Q: The target is the bacterial tRNA threonylcarbamoyladenosine biosynthesis protein TsaE: MTWSLVSKSVEETVSVGKKLGTLLQGGDFVALQGELGAGKTQLAKGIAEGLGVDPSIPVTSPTYTLLNVYSGRLPFYHFDLYRLHGGQDLLDLGFDEYFHGDGICLVEWAERLQEMLPDDYLLITMSHVGDDCRSLSFTSSGSRGEQLIRLLMDDDNEKMF

The starting minibinder is: GEEERRERRKAFIRRQLKFLQKLQERLEEKLEKKEENGGEDSERYQRLMFMLIELQFAMRRFERELQ

Folding the sequences together gives this model.
């Protein structure tokens, strides 16, 4: 299943992330794609807010740390796998435990997982479409990913009324 | 107020450092095993070394915030 929306501002991107964060459950896996400057960190900020992470905690890119860990109503694990080359690196670093655990995983460069990518996940693809506008495309794999998209679609339709 | 927010931020940084320290230990163990097997020239060894170095820089920035 695929669904898309256009965010017209940083605030709207954060708001979409916040709604998603309120819907996430333990074990949920969110793959995040997009070029530099596409708004990935702003979406992650919203997700952390929706999970109830303390607003005094800065949400930053995990490019160099590989993993940033936050505490909300559930543990929130933000990964960047750009530097990993296949599943052996994942196993060596112990990251597989997070992907099969009860926390929330937000994973940049999730294509590095290949066969180790979960069967059930939500994919978010972000792109710059001019000024402060960002395209957010939501693609599901499995029943949980589809459920998350339908809940996001329902929220978006309620704003119409 | 301000002091409470500062203490919560420090608690977060301490927790973050604990996770990064575990990651550092795993990288160090893999690098040491590669060195014992004569693999220091491999592309994988060099990639793991770069990840360790960058991780250590990030950890030092967190440590400075606790000062």
């Amino acid at each position: 299943m695929t669904w898309s929306l256009v965010s017209k501002s940083v605030e709207e991107t954060v708001s979409v992330g916040k709604k998603l964060g309120t819907l996430l459950q333990g074990g949920d896996f969110v793959a995040l794609q997009g070029e530099l400057g596409a708004g990935k960190t702003q979406l992650a900020k919203g997700i952390a807010e929706g999970l109830g992470v303390d607003p005094s905690i800065p949400v930053t890119s995990p490019t160099y740390t590989l993993l940033n860990v936050y505490s909300g109503r559930l543990p929130f694990y933000h990964f960047d796998l750009y530097r990993l080359h296949g599943g052996q690196d994942l196993l060596d670093l112990g990251f597989d435990e997070y992907f099969h655990g009860d926390g929330i995983c937000l994973v940049e460069w999730a294509e590095r997982l290949q066969e180790m990518l979960p069967d059930d996940y939500l994919l978010i693809t972000m792109s710059h479409v001019g000024d402060d506008c960002r395209s957010l495309s939501f693609t599901s794999s499995g029943s949980r990913g589809e459920q998350l998209i339908r809940l996001l679609m329902d929220d978006d339709n309620e704003k119409m009324f | 107020g301000e002091e409470e927010r500062r203490e919560r931020r420090k608690a977060f940084i301490r927790r973050q450092l604990k996770f990064l320290q575990k990651l550092q230990e795993r990288l160090e163990e893999k690098l040491e095993k590669k060195e014992e097997n004569g693999g220091e020239d491999s592309e994988r060894y060099q990639r793991l070394m770069f990840m360790l170095i960058e991780l250590q820089f990030a950890m030092r920035r967190f440590e400075r915030e606790l000062q």

Where do they meet?

A: The binder's two helices lie across TsaE's Asp54–Pro58 loop, its Tyr64–Ser71 loop and strand, and its Arg83–Tyr98 stretch. Every structure here, like every gain, loss or tie, is estimated by computation rather than measured.

Q: With the starting binder as the working design, what does p.Leu23Glu/p.Lys30Asn/p.Ala58Ser do? Leu23 nestles against target Leu66, Leu93 and Phe95, Lys30 pairs with target Asp92, and Ala58 grazes target Thr65.

A: Predicted affinity decreases sharply, and no reliable binding arrangement emerges. Burying a carboxylate among hydrophobic side chains is probably costly, as is giving up a salt bridge.

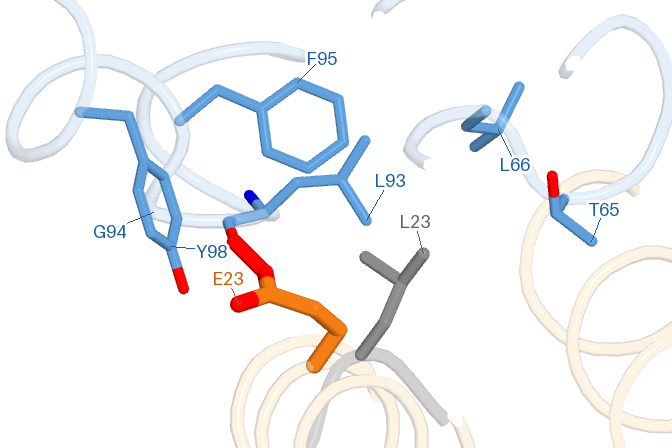
Binder p.Leu23Glu near target Leu66, Leu93 and Phe95, with the old side chain gray, the new one orange and target residues blue. Only one of the repeated predictions is pictured each time, with dashes for its possible hydrogen bonds; only those that persist from model to model count as bonds in the text.

Q: And p.Arg47Glu/p.Leu55Arg? Arg47 hydrogen-bonds to target His85 and pairs with Asp89; Leu55 rests on target Thr65.

A: The mutant comes out far behind in the prediction. Arg55 hydrogen-bonds to target Tyr64's backbone, while Glu47 keeps the His85 bond but loses Asp89. An acid beside that aspartate is probably repelled.

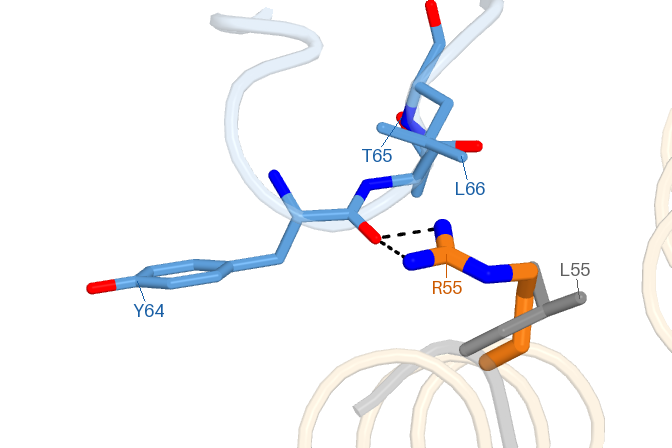
Binder p.Leu55Arg with target Tyr64, Thr65 and Leu66.

Q: What about p.Arg8Gln/p.Arg26Glu/p.Phe62Leu? Arg8 pairs with target Asp54, Arg26 lies over target Leu93 and Gly94, and Phe62 brushes target Thr65.

A: They are predicted to destabilize the complex greatly. Gln8 hydrogen-bonds to target Ser56, Leu62 has no lasting contact, and Glu26 skims target Asp92, whose salt bridge to binder Lys30 disappears. Added negative charge there may be responsible.

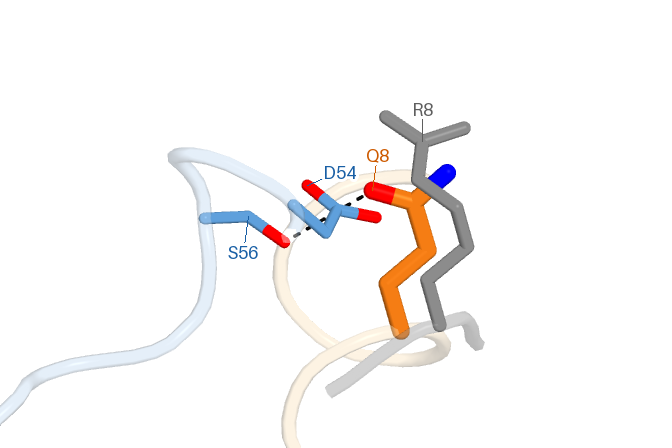
Binder p.Arg8Gln with target Asp54 and Ser56.

Q: How does p.Arg26Lys/p.Arg44Gln fare? Arg26 covers target Leu93 and Gly94; Arg44 forms salt bridges with target Asp89 and Asp92.

A: Predicted affinity decreases. Lys26 retains only Leu93, and Gln44 merely hydrogen-bonds to Asp89. These aspartates likely prefer a charged partner.

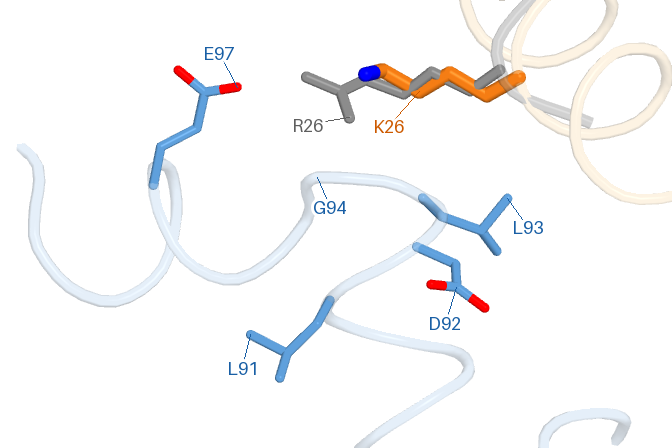
Binder p.Arg26Lys near target Leu93 and Gly94.

Q: Take p.Leu27Ala/p.Arg47Gln. Leu27 touches target Leu93, and Arg47 engages target His85 and Asp89.

A: This falls far behind in the prediction, without a dependable placement on the target. Alanine presumably leaves Leu93 less covered, and glutamine cannot offset Asp89's charge; their shares are unresolved.

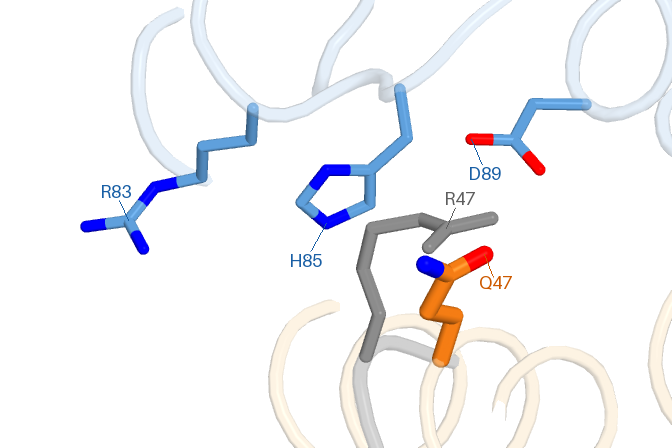
Binder p.Arg47Gln near target Arg83, His85 and Asp89.

Q: What of p.Arg9Tyr/p.Met51Asp? Arg9 leans on target Pro58, and Met51 on target Leu66 and Arg83.

A: Strong destabilization is predicted, and the binding geometry is uncertain. Aspartate probably suits Leu66's nonpolar surface poorly, despite the nearby arginine.

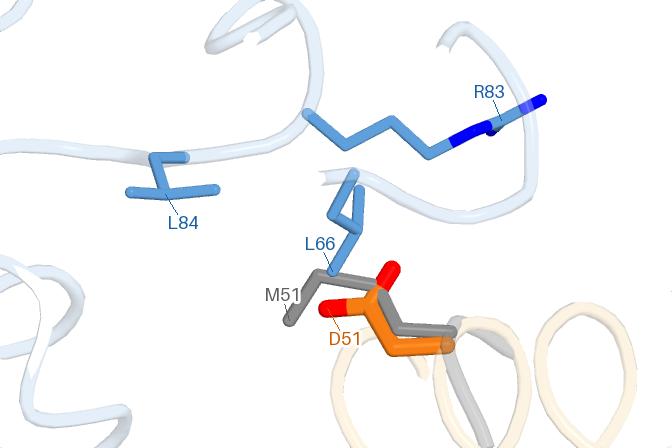
Binder p.Met51Asp, overlaid on the earlier design's pose, near target Leu66 and Arg83.

Q: And p.Arg44Lys/p.Met51Ile? Arg44 pairs with target Asp89 and Asp92, while Met51 meets target Leu66 and Arg83.

A: They are predicted to stabilize the complex, and this becomes the working design. Both residues keep those partners, and binder Glu43 gains a hydrogen bond to target His85. The chemistry is conserved, so improved fit is a plausible explanation.

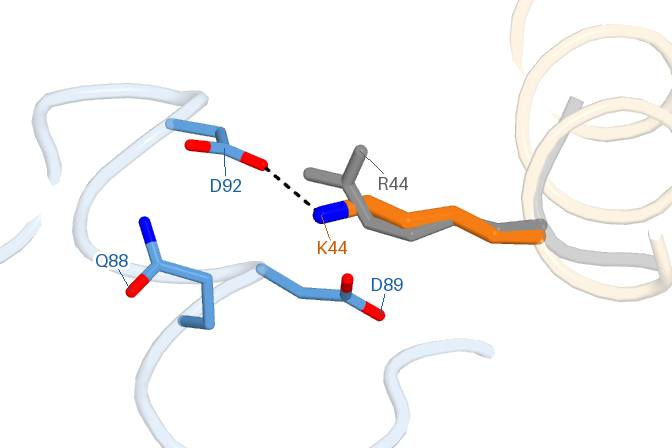
Binder p.Arg44Lys with target Gln88, Asp89 and Asp92.

Q: What follows from p.Leu23Val/p.Arg26Asn? Leu23 contacts target Leu66, Leu93 and Phe95; Arg26 contacts target Leu93 and Gly94.

A: The pair comes out behind in the prediction. Asn26 hydrogen-bonds to Leu93's backbone, but Val23 reaches only Phe95. Valine seems too short to span the hydrophobic patch.

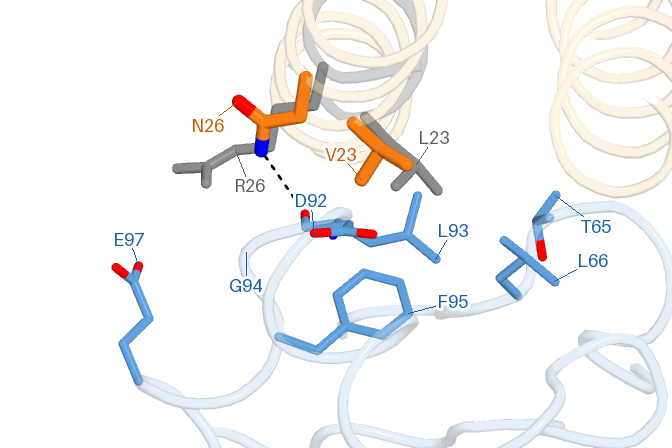
Binder p.Leu23Val/p.Arg26Asn near target Leu66, Leu93 and Phe95.

Q: Consider p.Arg9Tyr/p.Ile51Gln/p.Glu54Tyr. Arg9 touches target Pro58, Ile51 touches target Leu66 and Arg83, and Glu54 lies against target Tyr64 while pairing with Arg83.

A: Predicted affinity decreases. Tyr9 keeps Pro58, Gln51 hydrogen-bonds to Tyr64's backbone, and Tyr54 contacts Tyr64 and Arg83 without a salt bridge. Losing that charge pair and placing an amide against Leu66 could both contribute.

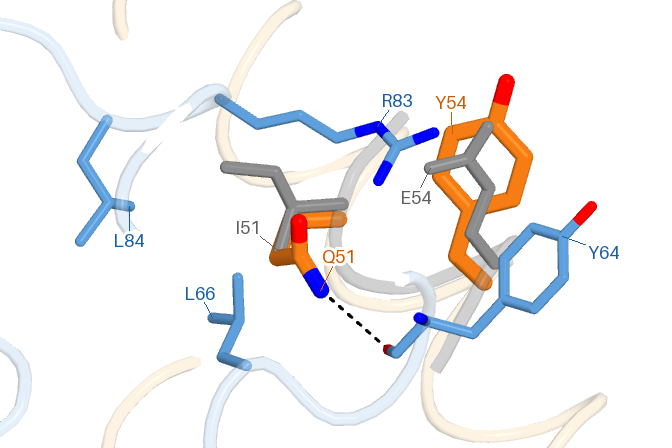
Binder p.Ile51Gln/p.Glu54Tyr with target Tyr64, Leu66 and Arg83.

Q: How about p.Phe12Arg/p.Arg26His/p.Ala58Arg? Phe12 sits against target Ile57 and Tyr70, Arg26 against target Leu93 and Gly94, and Ala58 grazes target Tyr64 and Thr65.

A: Predicted affinity drops steeply, leaving no trustworthy model of the complex. Arg12 probably mismatches its nonpolar neighbors, and Arg58 may crowd the target loop.

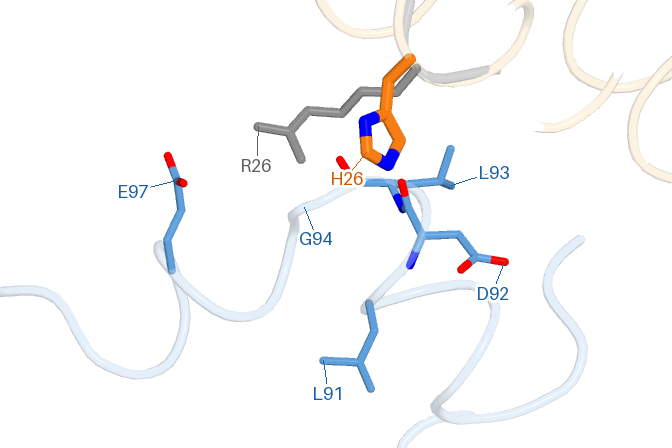
Binder p.Arg26His, overlaid on the earlier design's pose, near target Leu93 and Gly94.

Q: And p.Phe12Ser/p.Leu23Tyr/p.Glu43Ser? Phe12 meets target Ile57 and Tyr70, Leu23 meets target Leu66, Leu93 and Phe95, and Glu43 hydrogen-bonds to target His85.

A: The mutant comes out far behind in the prediction. Ser12 keeps only Ile57, Tyr23 only Phe95, and Ser43 lets go of His85. Serine appears too small at 12, and tyrosine the wrong shape at 23.

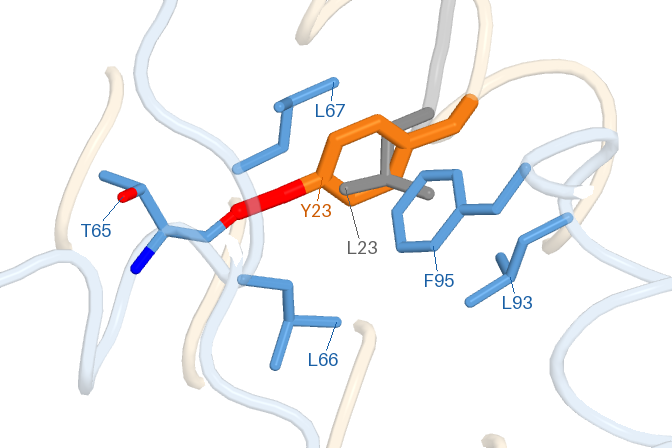
Binder p.Leu23Tyr near target Leu66, Leu93 and Phe95.

Q: What does p.Lys22Arg/p.Glu54Asp do? Lys22 has no persistent partner; Glu54 touches target Tyr64 and pairs with Arg83.

A: Predicted affinity increases, making this the working design. Arg22 forms a salt bridge with target Glu97, and binder Asp54 keeps its salt bridge while nestling against Arg83 and Tyr64. Either the new charge pair or the shorter acid's fit could explain it.

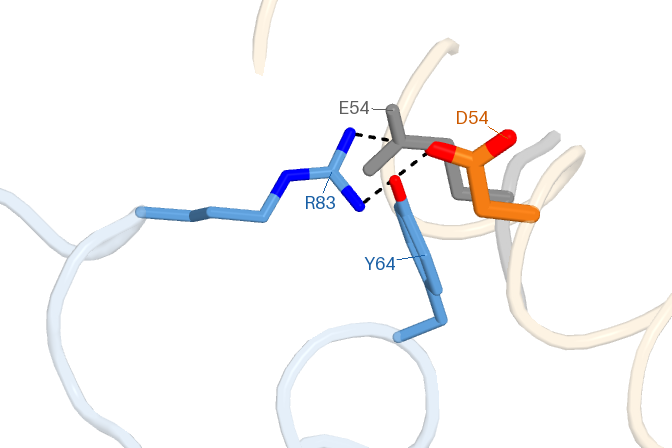
Binder p.Glu54Asp with target Tyr64 and Arg83.

Q: Then p.Phe12Val/p.Arg22Gln/p.Asp54Glu? Phe12 contacts target Ile57 and Tyr70, Arg22 pairs with target Glu97, and binder Asp54 engages target Tyr64 and Arg83.

A: These are predicted to destabilize the complex. Val12 loses Tyr70, Gln22 loses Glu97, and Glu54 loses Arg83. Any could matter, though hydrophobicity alone seems insufficient for position 12 to reach Tyr70.

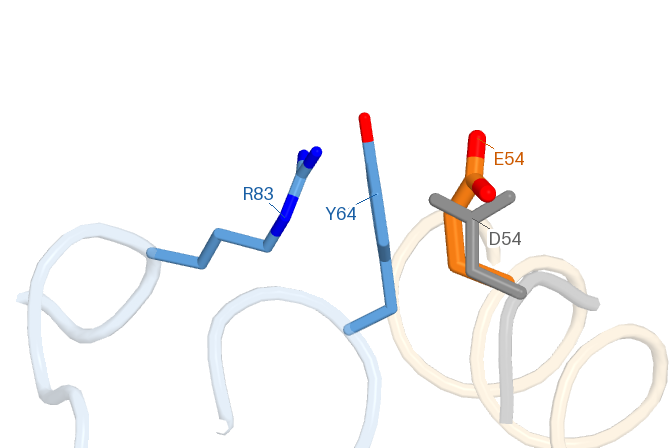
Binder p.Asp54Glu with target Tyr64 and Arg83.

Q: What about p.Phe19Ala/p.Leu48Phe/p.Phe50Gln? Phe19 rests on target Val69 and Tyr98, Leu48 has no regular contact, and Phe50 brushes target Arg83.

A: This comes out ahead in the prediction and becomes the working design. Ala19 only skims its partners and Gln50 still brushes Arg83, but Phe48 now lies against target Asp89, Asp92 and Leu93. That added packing may outweigh what position 19 gives up, although no mutant isolates it.

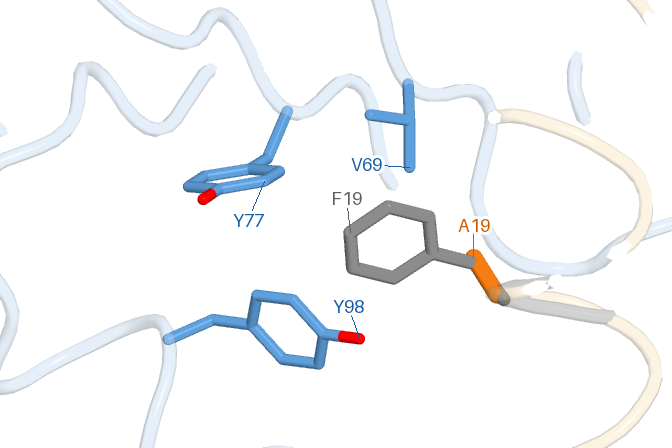
Binder p.Phe19Ala near target Val69, Tyr77 and Tyr98.

Q: And p.Arg26Thr/p.Lys44Arg/p.Asp54Glu? Arg26 touches target Leu93, Lys44 pairs with target Asp89 and Asp92, and binder Asp54 touches target Tyr64 and pairs with Arg83.

A: Predicted affinity decreases. Thr26 keeps Leu93, and Arg44 keeps the salt bridges while adding a hydrogen bond to target Gln88's backbone. Glu54 touches Arg83 without a salt bridge, suggesting that the longer acid pairs less reliably.

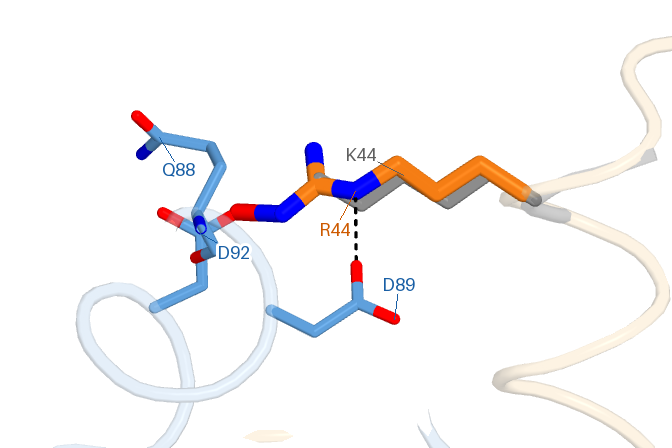
Binder p.Lys44Arg with target Gln88, Asp89 and Asp92.

Q: How does p.Arg9Tyr/p.Arg26His/p.Gln67Asn compare? Arg9 grazes target Ser56, Arg26 touches target Leu93, and binder Gln67 has no stable partner.

A: The prediction is essentially level, so the working design stands. Tyr9 meets target Ile57 and Pro58, His26 covers Leu93 and Gly94 and hydrogen-bonds to target Asp92's backbone, and Asn67 stays free. Tyr9 and His26 appear tolerated, so the earlier losses involving them probably stem from their companion mutations.

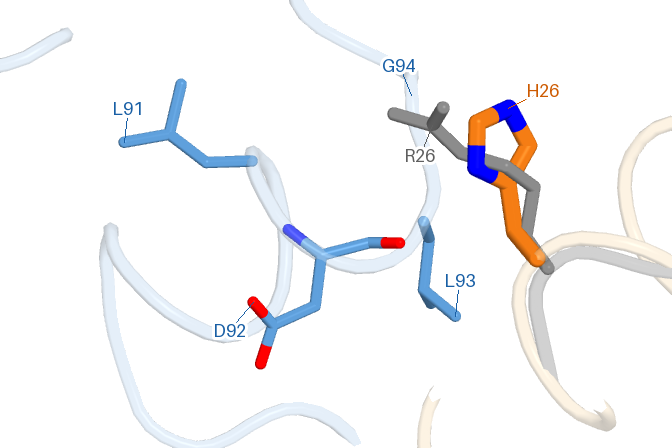
Binder p.Arg26His with target Asp92, Leu93 and Gly94.

Q: What of p.Gln24Glu/p.Asn37Ala? Neither original residue makes sustained contact with the target.

A: Predicted affinity hardly changes, and neither is kept. The replacements also stay clear of the target, which likely explains the tie.

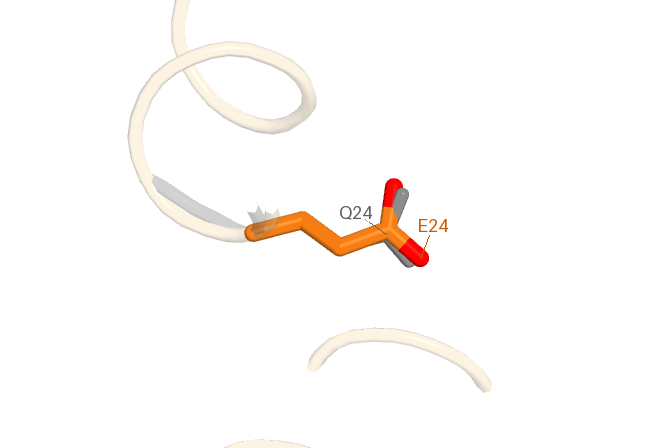
Binder p.Gln24Glu, with no target residue close enough to draw.

Q: And p.Arg8Ala/p.Arg9Tyr? Arg8 forms a salt bridge with target Asp54, and Arg9 grazes target Ser56.

A: They come out about even in the prediction and are not adopted. Ala8 still touches target Asp54, Tyr9 meets target Pro58, and binder Arg15 gains contact with target Ser71. The salt bridge seems dispensable, or the new packing compensates.

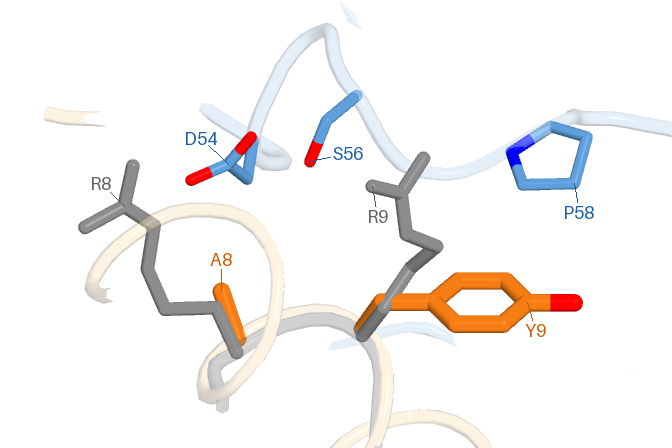
Binder p.Arg8Ala/p.Arg9Tyr with target Asp54, Ser56 and Pro58.

Q: Which design is best overall?

A: The one carrying p.Phe19Ala/p.Lys22Arg/p.Arg44Lys/p.Leu48Phe/p.Phe50Gln/p.Met51Ile/p.Glu54Asp, which comes out far ahead of the start in the prediction, with a confidently modelled interface: GEEERRERRKAFIRRQLKALQRLQERLEEKLEKKEENGGEDSEKYQRFMQILIDLQFAMRRFERELQ

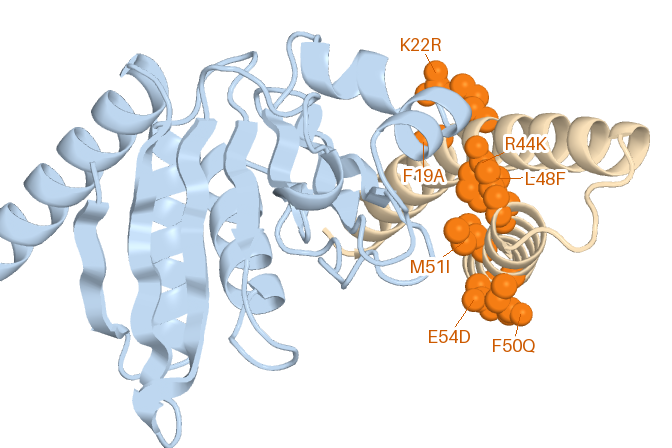
The final complex, with the target pale blue, the binder pale orange and side chains differing from the start as orange spheres.

Q: What does this target want from a binder?

A: The predictions favor well-fitted hydrophobic side chains: Phe12 against target Ile57 and Tyr70, Leu23 across target Leu66, Leu93 and Phe95, Leu27 and Phe48 at target Leu93, and Ile51 at target Leu66. Binder Leu20 and Leu55 cover target Thr65, while Gln16, never varied, hydrogen-bonds along the target's Leu67–Val69 strand.

They also favor complementary charges: binder Lys30, Lys44 and Arg47 facing target Asp89 and Asp92, and a short acid at binder position 54 facing target Arg83. Arg22's pairing with target Glu97 is less certain, since it does not persist in the final model.

They argue against shrinking Phe12 or Leu27, reshaping Leu23, putting polar groups at 12, 23 or 51, and removing positive charge or adding acids near Asp89 and Asp92. Because the mutations come in groups, each position's role remains an inference.